Student: The target is a DUF2769 domain-containing protein from Methanoculleus: MEKFEEIMRNMQRISPEEREKILEEEGRKCICGECPVYNACAKNAHEGFFCAWGKSFVCITSEEEEKCICPDCPVMADWGMKHIYHCTRGEERAQWFDQQIRK

The starting binder is an antibody Fv: VH: EVQLVESGGGVVQPGGSLRLSCAASGFTIREYPMHWVRQAPGKGLEWVSVIGRYASPTYYADSVKGRFSISRDDSKNSLYLQMNSLRTEDTALYYCAKEPEGEPFHPWGNGGAMDVWGQGTTVTVSS VL: QSVLTQPPSASGTPGQRVTISCSGSSSLIEDGYVNWYQQLPGTAPKLLIYSNDNRPSGVPDRFSGSKSGTSASLAISGLQSEDEADYYCAAEDDSRQVVFGGGTKLTVL

Predicted complex (target, then binder):
Amino acid sequence: MEKFEEIMRNMQRISPEEREKILEEEGRKCICGECPVYNACAKNAHEGFFCAWGKSFVCITSEEEEKCICPDCPVMADWGMKHIYHCTRGEERAQWFDQQIRK
Amino acid sequence: EVQLVESGGGVVQPGGSLRLSCAASGFTIREYPMHWVRQAPGKGLEWVSVIGRYASPTYYADSVKGRFSISRDDSKNSLYLQMNSLRTEDTALYYCAKEPEGEPFHPWGNGGAMDVWGQGTTVTVSS
Amino acid sequence: QSVLTQPPSASGTPGQRVTISCSGSSSLIEDGYVNWYQQLPGTAPKLLIYSNDNRPSGVPDRFSGSKSGTSASLAISGLQSEDEADYYCAAEDDSRQVVFGGGTKLTVL
Repeated sequence: MEKFEEIMRNMQRISPEEREKILEEEGRKCICGECPVYNACAKNAHEGFFCAWGKSFVCITSEEEEKCICPDCPVMADWGMKHIYHCTRGEERAQWFDQQIRK
Repeated sequence: EVQLVESGGGVVQPGGSLRLSCAASGFTIREYPMHWVRQAPGKGLEWVSVIGRYASPTYYADSVKGRFSISRDDSKNSLYLQMNSLRTEDTALYYCAKEPEGEPFHPWGNGGAMDVWGQGTTVTVSS
Repeated sequence: QSVLTQPPSASGTPGQRVTISCSGSSSLIEDGYVNWYQQLPGTAPKLLIYSNDNRPSGVPDRFSGSKSGTSASLAISGLQSEDEADYYCAAEDDSRQVVFGGGTKLTVL
């Protein structure tokens, strides 16, 4: 079982209060706002934590995917995430599902 | 105890180079954005540069862009500023500074706030 | 564009309330997060207020921050002689650069 899958299953078994506390701790580690592609539109819309909450609605359409800092993000490491460009391609679970469909 | 100690200042001629160091203790430097801020004698504060957490994106003031380079060595828990092509207007007291812990899901909400400062190191650029 | 404007000086007498203004663009102030620093003579700056109105631990509650539109204010109530210092506002612009105001020299008479 992949680390991400195990963590997601364990999150379903704990109380909503415990889940919220874990997500708050992880949210403080989020570096999305420091990324070169992060812009004023996303800041003003309070977008972030794309790896868990989903891609940017309309604000981030950057072509510069080679500049992605997700590989260095502590949230990815903590959760065993494998995908990148969450801000334009979707959260980890969605990209994992898309990968399974294509195979 | 959280502390920052700058070093490496000195007197150099215009066109010269100098490397400033900032030793951090009491916290892990890569977990916080780190800044350089300078203050010319008798003048106000002028922001110079920032290096972000973990991923290390860097940003510079227009006045130093292309001449200065900020970097971090996580194994030494230290911040650096490489200053090249120095000019007389770069004469200042140089501080390093740490940002506080970010708010959940909104780390830019600090607006570049700097809660811990060193005492500074003096750079003098003169003929 | 990326400029924060402060009065160059301010003054008050012990026990009074003094305000220091900081004006700038909507992106710096209205949509932004304003920080305030105190710099005593010969010392490094000290963070007084962050994110518009939050006080770090150890800063007396007689220091307060506020903003309205494109103007931010630092208020100092119960003015004391040790409050004589330079005060700077700061904010981050859309290019991730930090902008400091020019500073306000506060004199306590």

How does it sit?

Tutor: Every pose and effect here is computed, not measured, with effects based on how a structure prediction model rates the interface. Numbering is sequential along each chain, heavy (HC) and light (LC).

In CDR-H3, HC F105 lies against target L23, E24, G27, F49 and W53, while HC W108 rests on G33, Y38 and K43. From CDR-H2, HC R53 forms a salt bridge with target E34. LC R96, in CDR-L3, hydrogen bonds to the target backbone.

Student: Round 1 changes HC P to Y at position 57, F to R at 105 and G to N at 111, plus LC R to P at 96. Besides the F105 and R96 contacts, P57 touches target E34; G111 has no steady partner. What happens?

Tutor: This is expected to reduce affinity greatly, and no reliable pose emerges. Putting a charge in a largely hydrophobic patch may hurt, but the four mutations cannot be separated.

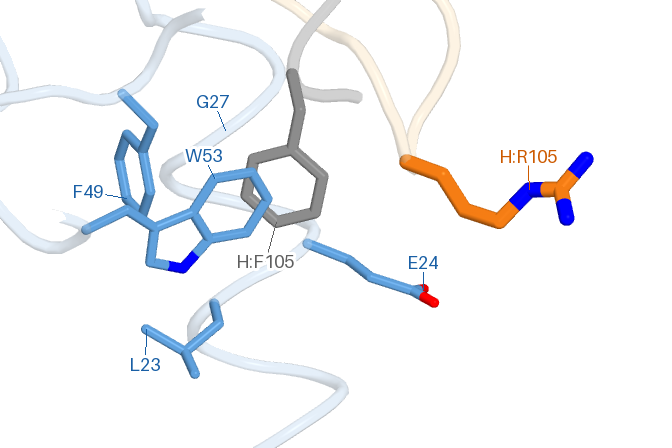
HC F to R at 105, overlaid on the earlier pose near target L23, F49 and W53, with the old side chain gray, the new orange and target residues blue. Each close-up shows one of several predicted models, with close polar atoms joined by dashes; the text goes by what most predictions agree on, which may be fewer bonds.

Student: Round 2 changes HC E to Y at 103, P to A at 104 and F to N at 105, plus LC D to E at 31. E103 grazes target G27 and R28, P104 rests on E24 and R28, F105 occupies its patch, and D31 brushes K43 and N44.

Tutor: Affinity is expected to fall, and the placement is uncertain. Smaller side chains at 104 and 105 plausibly cover less of the target helix, though neither is tested alone.

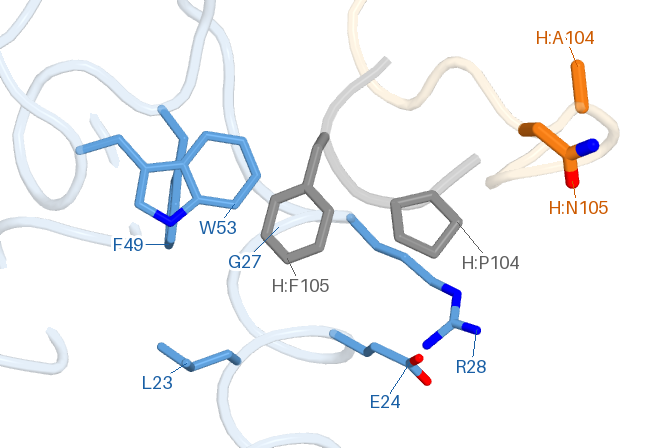
HC F to N at 105 and P to A at 104, overlaid on the earlier pose near target E24, R28 and W53.

Student: Round 3 is LC R to F at position 96. The arginine bonds to the backbone of target G33, C35 and Y38.

Tutor: That is expected to reduce affinity. The model cannot settle on a pose, perhaps because phenylalanine cannot donate those hydrogen bonds.

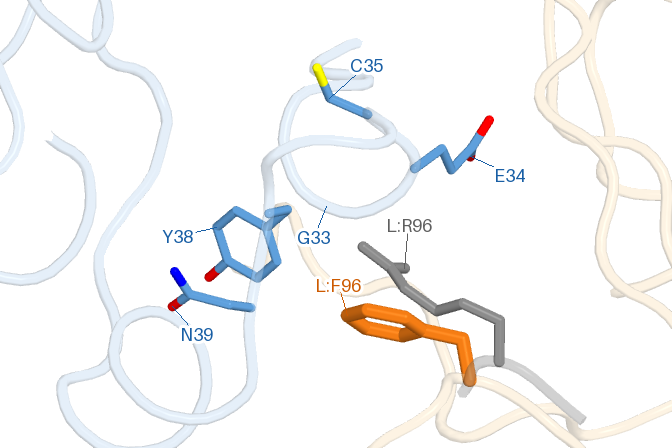
LC R to F at 96, with target G33, C35 and Y38.

Student: Round 4 is HC G to K at position 52, in CDR-H2, where glycine only skims target E34.

Tutor: The mutation is expected to enhance affinity and joins the baseline. Lysine packs against E34, probably offering both more surface and a complementary charge. HC A55 also gains target D72, HC W108 gains H46, and LC D31 makes a backbone hydrogen bond to K43.

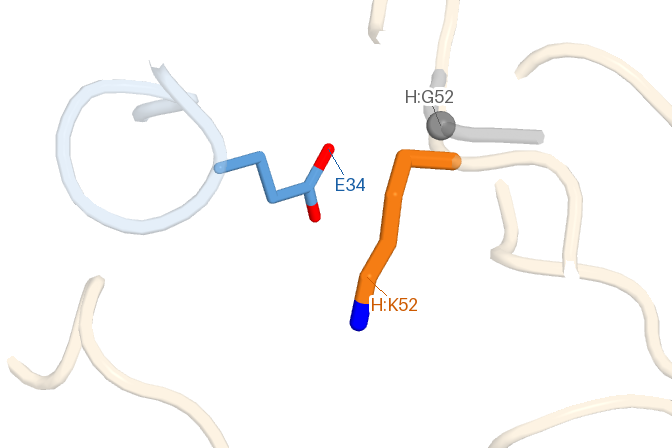
HC G to K at 52, with target E34.

Student: Round 5 tries LC R to F at position 96 on this baseline, where arginine bonds to the backbone of target C35 and Y38.

Tutor: Again it is expected to reduce affinity. The ring lies on target G33 and E34, and LC Y33 reaches K43, but in this setting that packing apparently does not repay the lost bonds.

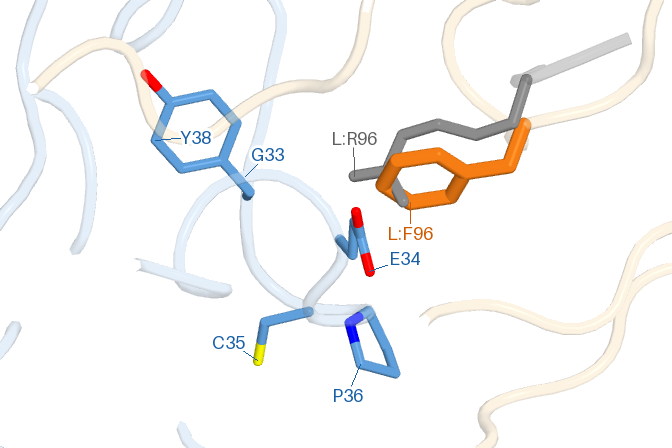
LC R to F at 96, with target G33, E34, C35 and Y38.

Student: What about round 6, HC Y to V at position 54? The tyrosine rests on target P74.

Tutor: A large reduction in affinity is expected, with no dependable pose. Aromatic rings pack well against proline, and valine is probably too short to substitute.

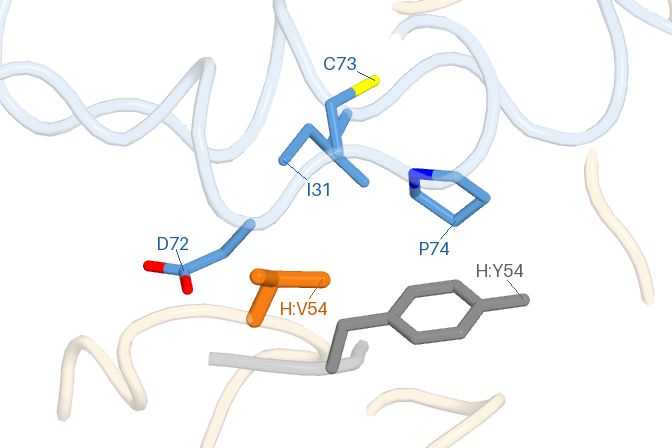
HC Y to V at 54, with target I31, D72 and P74.

Student: Round 7 changes HC R to Q at 53, S to F at 56, E to K at 103 and W to S at 108. R53 touches target I31 and E34 and bonds to the R28 and C30 backbone. S56 has no steady contact, E103 grazes G27 and R28, and W108 covers Y38, K43 and H46.

Tutor: Together they are expected to reduce affinity sharply, leaving the pose unresolved. Removing both a salt bridge and a broad ring could explain it, but their shares are unknown.

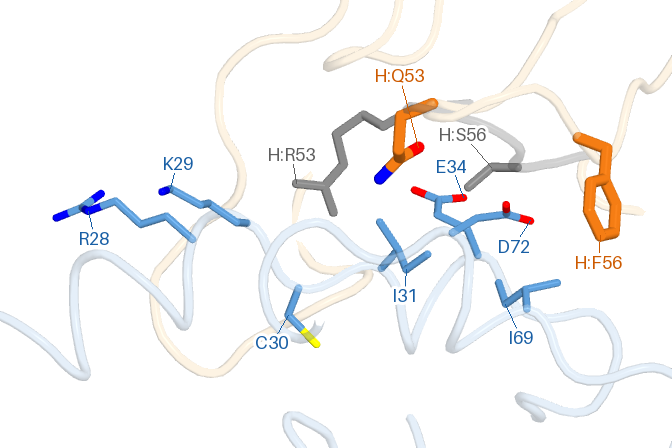
HC R to Q at 53 and S to F at 56, with target R28, C30, E34 and I69.

Student: Round 8 is HC G to R at position 109, a CDR-H3 residue with no regular target contact.

Tutor: This one is expected to enhance affinity, so it carries forward. Arginine hydrogen bonds to target H46, and HC H106 now packs there too. LC D94 gains a salt bridge with K43, while LC D31 loses its bond there. A long polar side chain seems to help by reaching a loop glycine cannot.

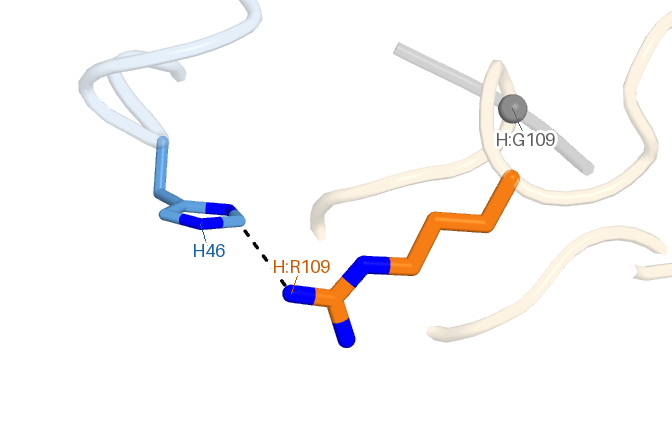
HC G to R at 109, with target H46.

Student: Round 9 changes HC I to F at 29, E to D at 31 and F to Y at 105, plus LC R to F at 96. The first two, in CDR-H1, make no steady contact. F105 holds its patch and pairs backbones with target G27. R96 bonds to the G33, C35 and Y38 backbone and packs on Y38.

Tutor: The set is expected to enhance affinity, and all four enter the baseline. HC Y105 keeps most of the packing and adds a hydrogen bond to the target E24 backbone. LC F96 rests on E34, while HC F29 and D31 stay out of contact. HC R53 gains target K29 but loses its backbone bond to E34, and HC Y54 gains I31.

The new hydroxyl is an appealing explanation, but nothing isolates it. Since F96 alone lowers predicted affinity on earlier baselines, its cost may be outweighed here, or depend on its surroundings.

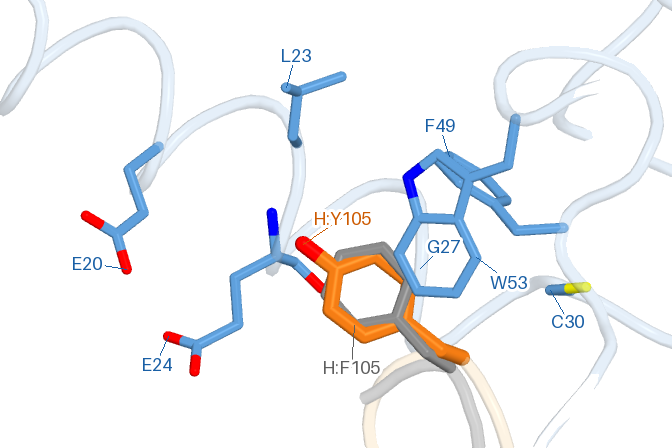
HC F to Y at 105, with target L23, E24, G27, F49 and W53.

Student: Round 10 is HC R to Q at position 109. By now, the arginine only brushes target H46.

Tutor: Affinity is expected to stay about level, and the baseline keeps arginine. Glutamine hydrogen bonds to H46; HC W108 gains target I31, while HC R53 loses its salt bridge. Positive charge at 109 appears unnecessary.

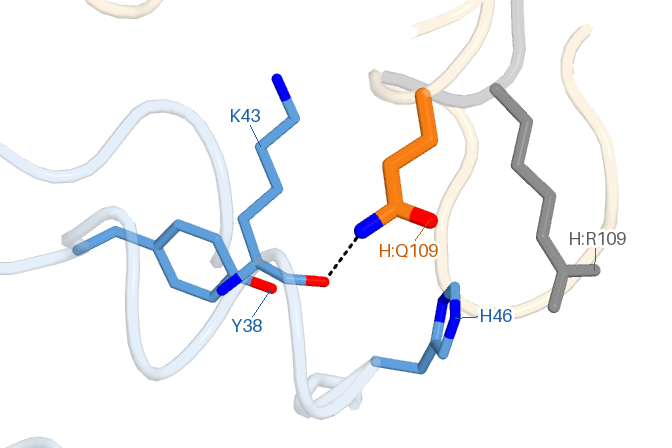
HC R to Q at 109, with target Y38, K43 and H46.

Student: Round 11 is LC D to I at position 94, in CDR-L3, where aspartate sits against target A40.

Tutor: Isoleucine is expected to reduce affinity. It makes only glancing contact with target Y38, N39 and A40. A small acid may better suit this spot near positively charged K43.

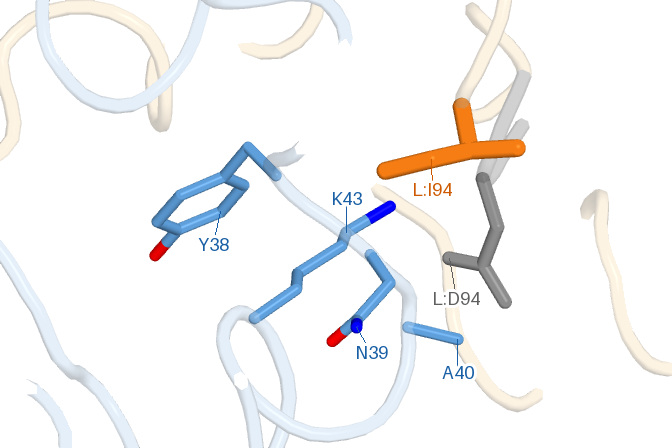
LC D to I at 94, with target Y38, A40 and K43.

Student: And round 12, HC P to H at position 107? The proline lies on target G33 and E34.

Tutor: Expect a steep reduction in affinity. Histidine bonds to the target C30 backbone and HC Y105 to that of L23, but HC H106 loses its bond to the H46 backbone. Proline's compact, rigid ring probably holds the loop in shape.

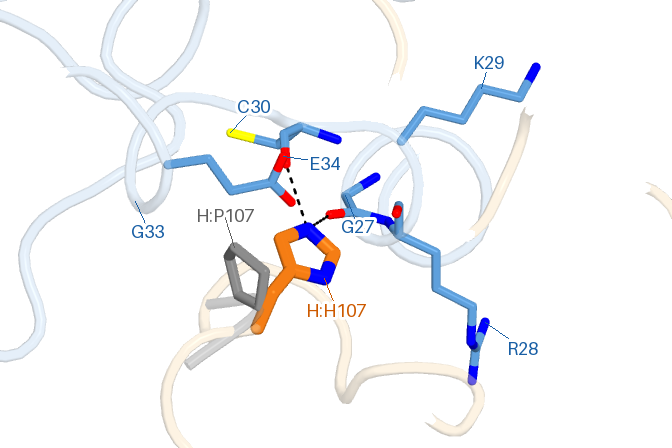
HC P to H at 107, with target C30, G33 and E34.

Student: Round 13 is LC D to P at position 94, again replacing the aspartate against target A40.

Tutor: Proline is expected to reduce affinity. It finds no lasting contact, although LC D31 regains its bond to target K43. Like isoleucine, it gives up both the A40 packing and the charge, so either could matter.

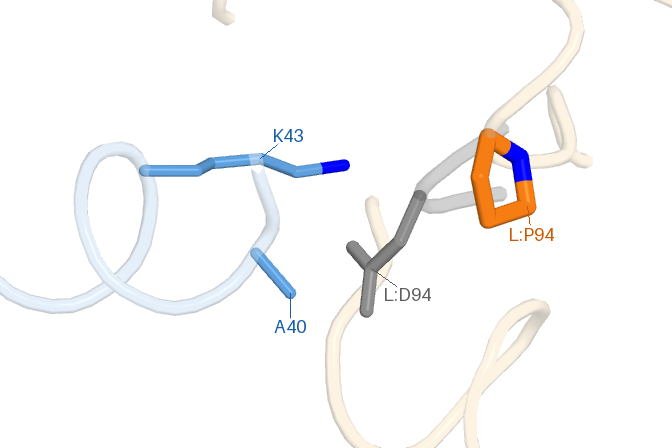
LC D to P at 94, with target A40 and K43.

Student: Round 14 is HC E to D at position 103, which just grazes target G27 and R28.

Tutor: It is expected to reduce affinity substantially. Aspartate loses steady contact, HC E101 leaves target R28, and HC Y105 loses both L23 and its backbone bond with G27. The LC gains contacts with K43 and C35, apparently too little to compensate. One methylene fewer seems to unsettle CDR-H3, though the contacts do not show why.

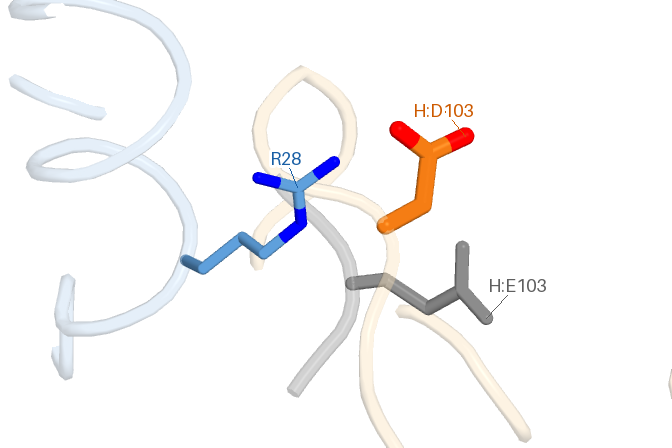
HC E to D at 103, with target R28.

Student: Round 15 changes HC Y to N at 105 and P to A at 107, plus LC D to P at 31 and D to Y at 94. Y105 fills the target L23, F49 and W53 patch, P107 covers G33 and E34, D31 brushes K43 and N44, and D94 touches A40.

Tutor: A major reduction in affinity is expected, without a trustworthy pose. Losing both rings may undermine CDR-H3, although the LC mutations could contribute.

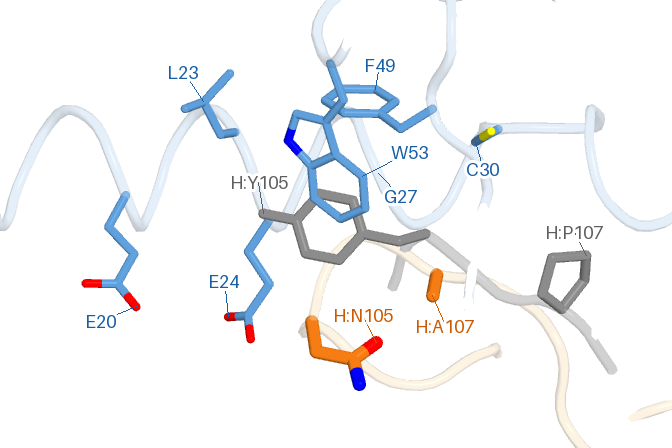
HC Y to N at 105 and P to A at 107, overlaid on the earlier pose near target L23, F49 and W53.

Student: Round 16 is HC G to S at position 102, whose backbone hydrogen bonds to target R28.

Tutor: Essentially no change in affinity is expected, so glycine stays. The bond survives, presumably because it needs no particular side chain, and HC Y105 adds one to the target L23 backbone.

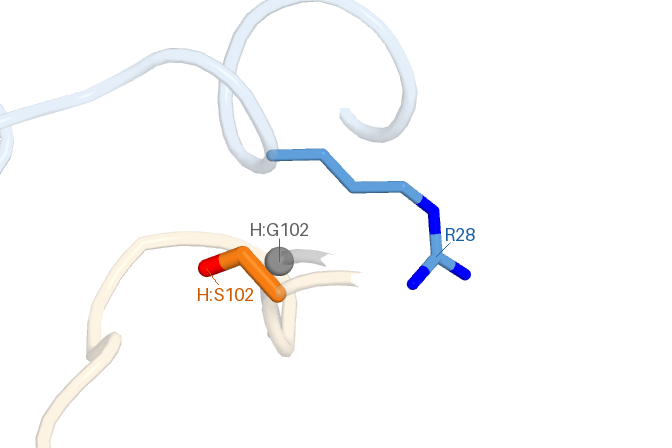
HC G to S at 102, with target R28.

Student: Round 17 changes HC A to T at 55, H to L at 106 and W to D at 108, plus LC D to N at 31. A55 touches target I69 and D72. H106 packs on H46 and W53 and bonds to the H46 backbone. W108 covers G33, Y38, K43 and H46, also bonding to Y38. D31 skims K43 and N44.

Tutor: These are expected to reduce affinity severely, and the binder's position becomes unclear. Stripping out two rings that both pack and hydrogen bond is a likely cause, but neither loss is isolated.

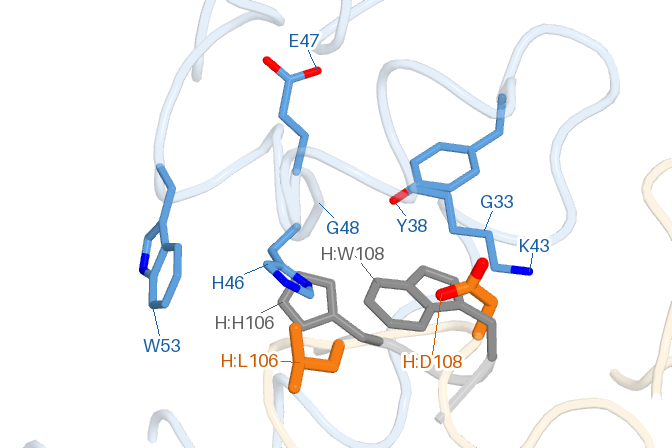
HC W to D at 108 and H to L at 106, with target Y38, K43, H46 and W53.

Student: Which design comes out best overall?

Tutor: The round 9 baseline, which has a confidently modelled interface and is expected to enhance affinity greatly over the start. It carries HC F29, D31, K52, Y105 and R109, with LC F96.

Its sequence is: VH: EVQLVESGGGVVQPGGSLRLSCAASGFTFRDYPMHWVRQAPGKGLEWVSVIKRYASPTYYADSVKGRFSISRDDSKNSLYLQMNSLRTEDTALYYCAKEPEGEPYHPWRNGGAMDVWGQGTTVTVSS VL: QSVLTQPPSASGTPGQRVTISCSGSSSLIEDGYVNWYQQLPGTAPKLLIYSNDNRPSGVPDRFSGSKSGTSASLAISGLQSEDEADYYCAAEDDSFQVVFGGGTKLTVL

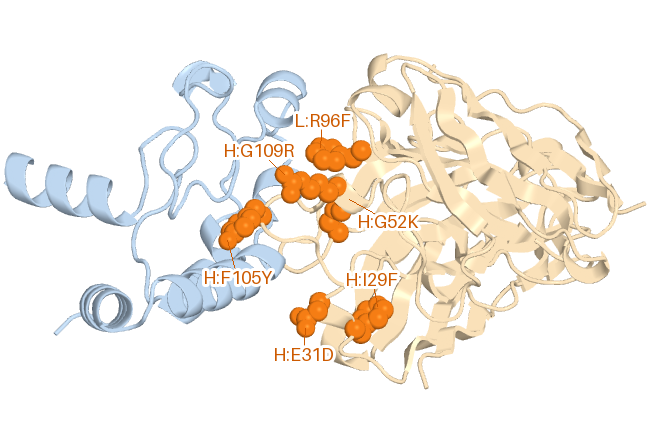
The final complex, with the target pale blue, the binder pale orange and side chains that differ from the start as orange spheres.

Student: So what does this target want from a binder?

Tutor: The predictions favor an interface carried by CDR-H2 and CDR-H3. Around target E34, they favor lysine at HC 52 beside arginine at 53, with tyrosine at 54 against P74. In CDR-H3, they favor glutamate at 103, an aromatic at 105 against target L23, F49 and W53, and proline at 107. HC H106 and W108, followed by a long polar residue at 109, suit the region around target H46. The cases for HC 53, 105, 106 and 108 rest on contacts and combined mutations.

On the LC, aspartate is preferred at 94, and phenylalanine at 96 is supported only alongside other changes. Avoid shrinking the contacting aromatics, replacing HC P107, shortening HC E103 or making LC 94 nonpolar.